User: How can a small protein grip a largely helical surface where hydrophobic side chains lie beside charged ones? It has to cover the greasy parts without stranding charges away from water. The target is a winged helix-turn-helix transcriptional regulator from Alphaproteobacteria, and the design is a 79-residue minibinder.

Target sequence: MAEDPMERDAAERDAAKPQSRPQSGPEFYVLEEQVGHLLRRAHQRHTAIFQEKIGDKQLTPLQFAALIKLRDVDEVSQNQLGRMTAMDAATMQGVILRLLARGLIERRKDPADRRRLQLSLSPMGQSLVDDCAGTGLEISAETLAPLDPEDRRLFLGMLSRLSF

Starting binder: SMTGEQREHEDRQLRRIQDLREIAQEMKDEGNAAGLRLLLKVLQGMLAENQGYPKVAAFLREVIRETQEALAEVEAAAQ

Predicted starting complex, target first:
Amino acid sequence: MAEDPMERDAAERDAAKPQSRPQSGPEFYVLEEQVGHLLRRAHQRHTAIFQEKIGDKQLTPLQFAALIKLRDVDEVSQNQLGRMTAMDAATMQGVILRLLARGLIERRKDPADRRRLQLSLSPMGQSLVDDCAGTGLEISAETLAPLDPEDRRLFLGMLSRLSF
Amino acid sequence: SMTGEQREHEDRQLRRIQDLREIAQEMKDEGNAAGLRLLLKVLQGMLAENQGYPKVAAFLREVIRETQEALAEVEAAAQ
Repeated sequence: MAEDPMERDAAERDAAKPQSRPQSGPEFYVLEEQVGHLLRRAHQRHTAIFQEKIGDKQLTPLQFAALIKLRDVDEVSQNQLGRMTAMDAATMQGVILRLLARGLIERRKDPADRRRLQLSLSPMGQSLVDDCAGTGLEISAETLAPLDPEDRRLFLGMLSRLSF
Repeated sequence: SMTGEQREHEDRQLRRIQDLREIAQEMKDEGNAAGLRLLLKVLQGMLAENQGYPKVAAFLREVIRETQEALAEVEAAAQ
């Protein structure tokens, strides 16, 4: 089995700065120590774990987030769902179209304003979310597995504070 | 005779396609070409998945044609 050396080097994910470098002063920017870089690498790890574990359900992380949020709230508008899941309007529209096509969500006119549409889980969508709950927990647990339990709580708390 | 499960699947798909047809009309009315292009991709995926249901596939082809026409009209009006 032959492997491309260039692809193997890229897949090693060795962007972290070696500890053998001389210590940097306050003026020296070290990419691997910056929060933006570290968040991107952690997100890549989470995304890879998600794809590995959710695959036979055929959901993206954003589709999963939308379905979970709809389970937690009874009905919401598209704009409300976008805010709850931090998706811009174009991204939310694509997610909604995909979920409607799969029959996982339904929409109906808002009784208080016929121009507004409300989104909710269909029975099939509710069944899929119920089936995925354990998988979602497994994804979270594996993503956080390098951390001890106390550090996991601290990390999530700190990350939550940065997200608002 | 056809199974109740197959009939239920067919009915669900037809209802979903009708909902997407309504969305296509809304996007046309708003001049939303980007939305119509995205919707076309979604409808085409549904067609590939429903080749085993002739009634569903026929309705999808009809809605795809209508959505393509709507997109062409919106794009022409934008010139």

Expert: The structures and outcomes discussed here come from a structural model, so they are plausible predictions that no measurement has verified. Two binder helices meet the site, mostly along the target helix bearing Q93, L97, R98 and A101. Beside it, binder E26 forms a salt bridge with R107 on a target strand. Each mutant is compared with the working design, meaning the best so far.

User: What does R16D do in the binder's first helix?

Expert: It is predicted to diminish binding greatly. R16 rests against target R102 and G103, whereas the mutant has no reliable bound arrangement. Aspartate may be too short and polar to replace arginine's hydrocarbon stem.

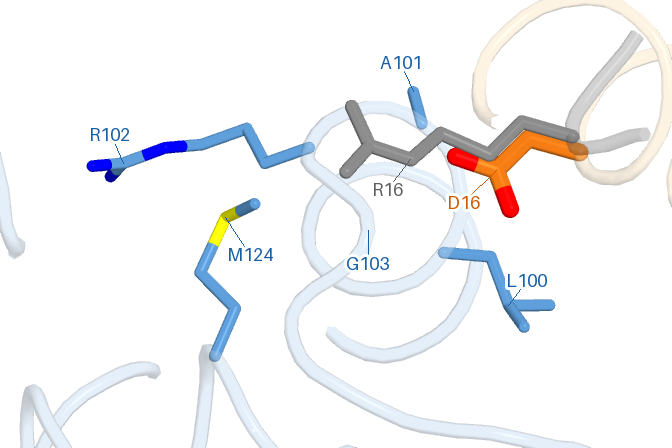
R16D, with the old side chain in gray, the new one in orange, and target residues including R102 and G103 in blue. The close-ups each come from a single predicted structure, whose polar contacts are dashed; only those that persist from model to model count as bonds in the text.

User: And V42Q, in the second helix?

Expert: That mutant is a much poorer predicted binder. V42 lies against target R98, and with glutamine the binder's placement becomes uncertain. A longer side chain ending in an amide probably suits this spot less than a compact hydrophobic one.

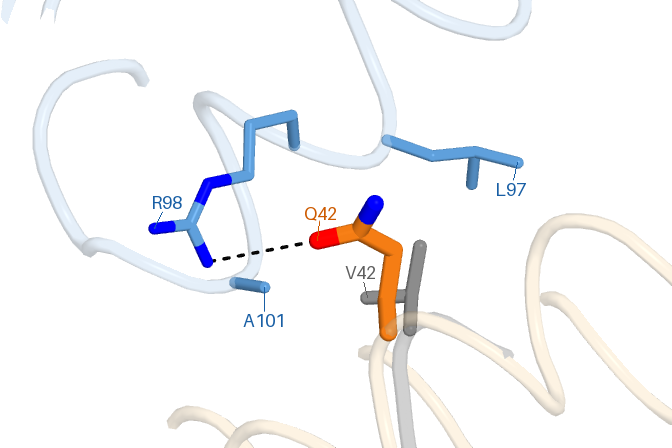
V42Q beside target L97, R98 and A101.

User: How does L39V fare?

Expert: The swap is predicted to diminish binding sharply. L39 reaches from the second helix to target L97, but no convincing complex emerges with valine. Both are hydrophobic, so the loss may reflect shorter reach or different branching.

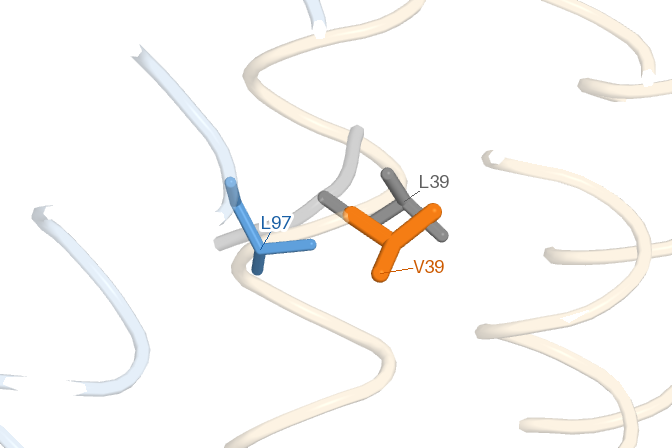
L39V beside target L97.

User: What about L20P?

Expert: It gives a far poorer predicted binder. L20, in the first helix, touches target A101, and the mutant finds no dependable fit. Proline lacks a backbone amide hydrogen and could distort the helix as well as remove leucine's packing.

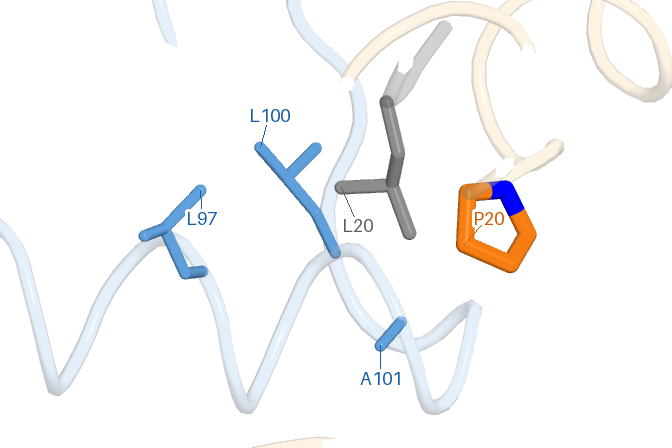
L20P near target L97, L100 and A101.

User: And L20V at the same position?

Expert: This too is predicted to diminish binding greatly. Leucine's contact with target A101 gives way to an uncertain interface. Since valine also falls short, proline's backbone effect is unlikely to be the whole story, and leucine's size and shape probably matter.

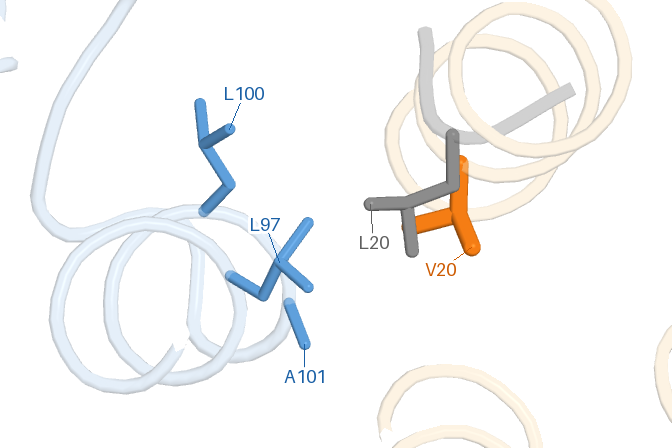
L20V near target L97, L100 and A101.

User: What happens with V42E?

Expert: The result is a much poorer predicted binder. Glutamate could in principle pair with target R98, which valine leans on, yet no clear binding mode appears. This position may need to meet the arginine's nonpolar stem more than its charged tip.

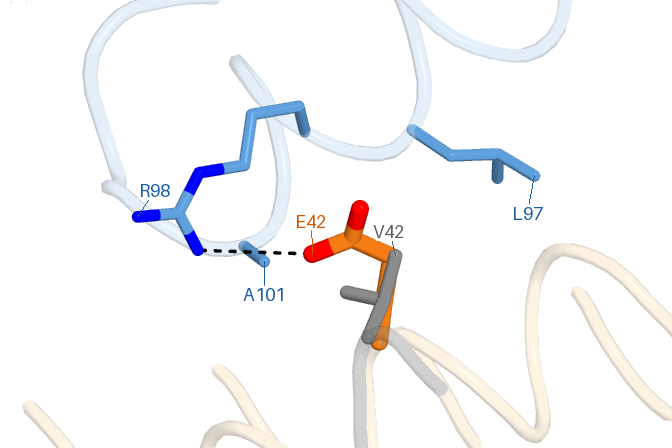
V42E beside target L97, R98 and A101.

User: What does L38D do?

Expert: It is predicted to boost binding greatly. L38, in the second helix, lies against target G94 and L97. Aspartate gives up G94, keeps L97 and adds a salt bridge to target R98. That charge pairing probably outweighs the lost hydrophobic surface. L38D is carried into the working design.

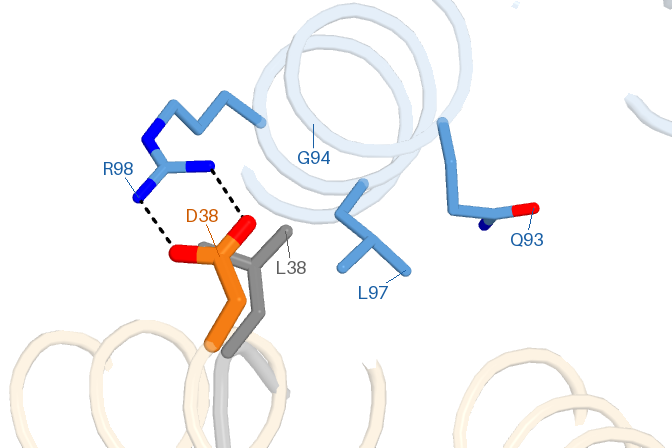
L38D with target Q93, G94, L97 and R98.

User: How does M46F fare on that background?

Expert: It is a far poorer predicted binder than the working design. M46, further along the second helix, sits against target A101, which phenylalanine only grazes. A rigid ring may be unable to settle where flexible methionine does.

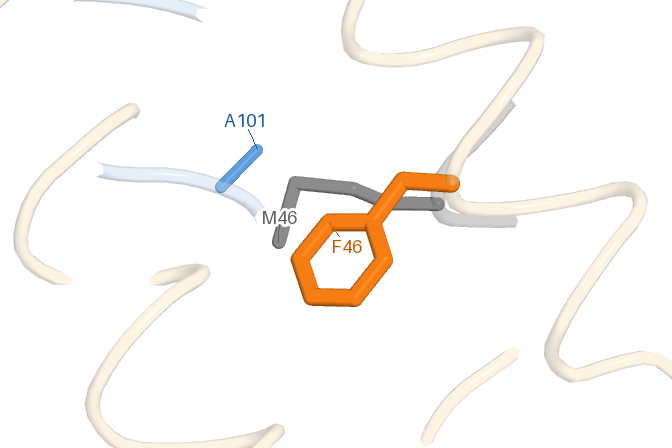
M46F beside target A101.

User: What about G35I?

Expert: That swap is predicted to diminish binding severely. G35, early in the second helix, just brushes target L97, and with isoleucine the binder cannot be placed reliably. A branched side chain may crowd a spot where glycine allows close approach.

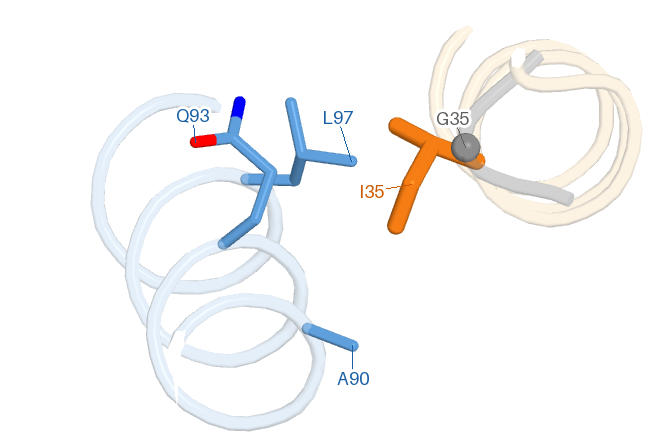
G35I near target A90, Q93 and L97.

User: And V42S?

Expert: Serine makes a much poorer predicted binder. Valine's packing against target R98 is replaced by no well-defined interface. Serine is small, so excess length cannot explain every loss here. Like glutamine and glutamate, it is polar, which suggests that valine's hydrophobic surface matters.

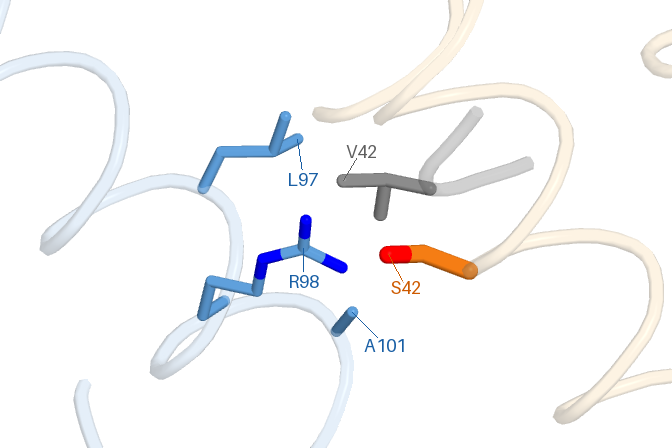
V42S beside target L97, R98 and A101.

User: What is the effect of I23N?

Expert: It is predicted to diminish binding by a wide margin. From the first helix, I23 spans target L97 and R107, linking the helix and strand parts of the site. The mutant has no trustworthy bound position, perhaps because a small amide cannot supply that nonpolar packing.

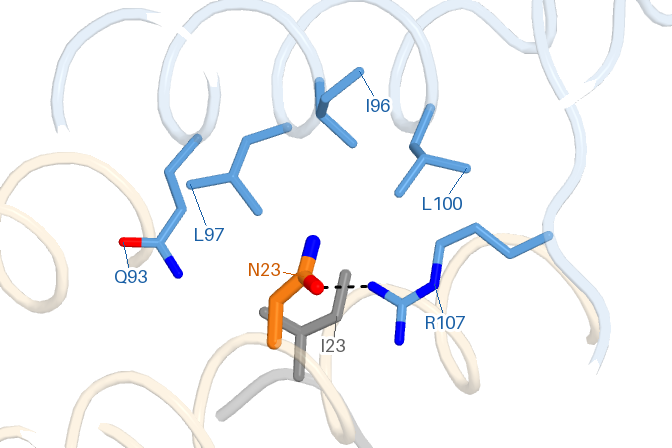
I23N among target residues including L97, L100 and R107.

User: How about V42F?

Expert: This mutant is a far poorer predicted binder. Where valine fits against target R98, phenylalanine leaves the docking unresolved. Hydrophobicity alone seems insufficient, and the ring is probably too bulky.

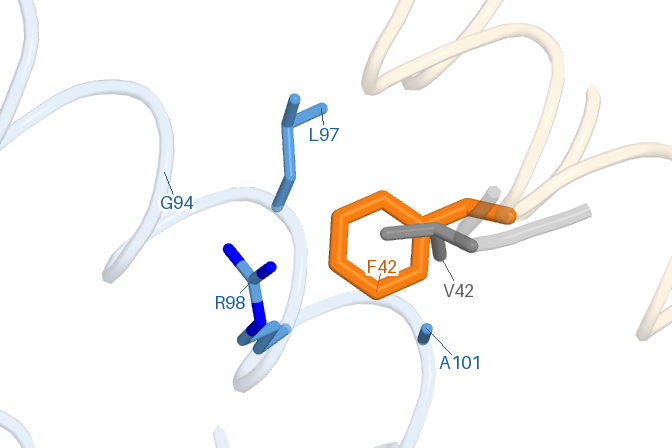
V42F with target G94, L97, R98 and A101.

User: What does G35H do?

Expert: Histidine is predicted to diminish binding greatly. Glycine's glancing contact with target L97 again gives way to an uncertain complex. Histidine and isoleucine differ chemically but both add bulk, which points to a lack of room.

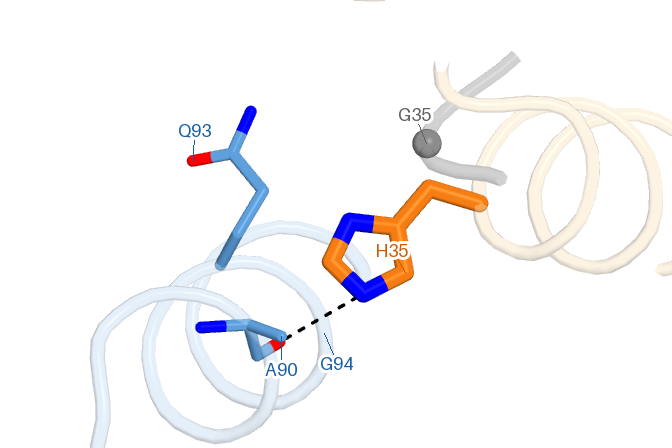
G35H near target A90, Q93 and G94.

User: And R16H?

Expert: It yields a much poorer predicted binder. Histidine keeps arginine's contact with target G103 but loses R102, and binder L20 comes away from target A101. The ring appears to offer nothing in return for that lost packing.

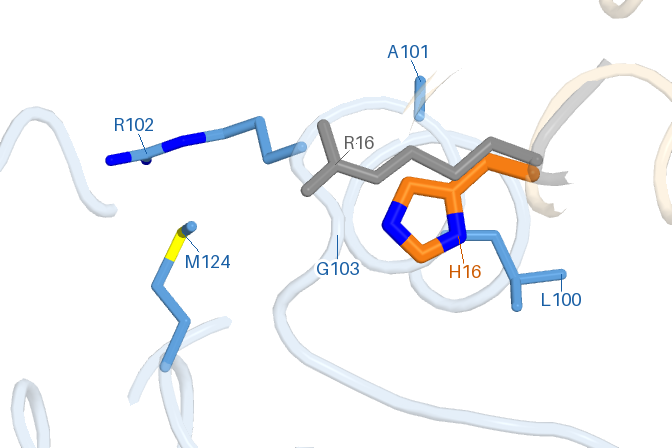
R16H near target residues including A101, R102 and G103.

User: What happens with R16I?

Expert: This mutant is a better predicted binder. Isoleucine also keeps target G103 and loses R102, and binder L20 again leaves target A101, but I16 now covers A101 itself. That hydrophobic contact may explain why it does better than histidine or aspartate. R16I joins the working design.

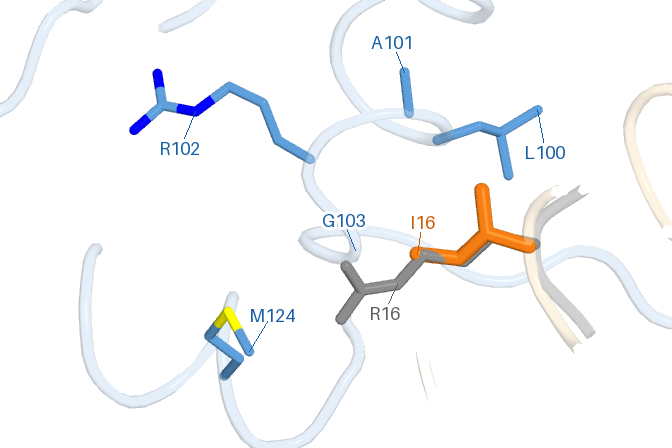
R16I near target residues including A101, R102 and G103.

User: Which design comes out best overall?

Expert: The one carrying L38D and R16I, a far better predicted binder than the start, with a confidently modelled interface.

Its sequence is: SMTGEQREHEDRQLRIIQDLREIAQEMKDEGNAAGLRDLLKVLQGMLAENQGYPKVAAFLREVIRETQEALAEVEAAAQ

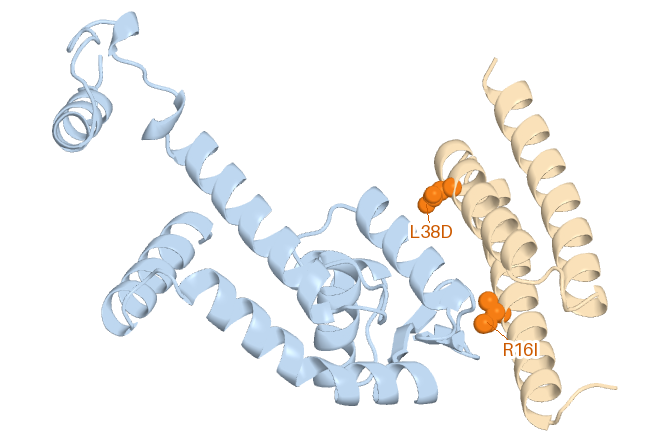
The final complex, with the target in pale blue, the binder in pale orange, and the R16I and L38D side chains as orange spheres.

User: What does this target want from a binder?

Expert: The predictions favor closely fitted nonpolar packing bordered by polar partners. Binder I23, M27 and L39 gather around target L97, while I16 and M46 cover target A101 and V42 meets target R98. Binder D38, E26 and E22 form salt bridges with target R98, R107 and K109, respectively. Binder N32 also hydrogen-bonds to target Q93, and binder R12 rests on target M124, though no swap tests R12, E22, E26, M27 or N32.

The preferred side chains are aspartate at 38, isoleucine at 16 and 23, leucine at 20 and 39, compact valine at 42, flexible methionine at 46 and glycine at 35. The predictions disfavor bulk at 35, phenylalanine at 42 or 46, polar groups at 23 or 42, shorter replacements for either leucine, and aspartate or histidine at 16. Charge appears to need precise placement, since an acid near target R98 is predicted to boost binding from position 38 but diminish it from 42.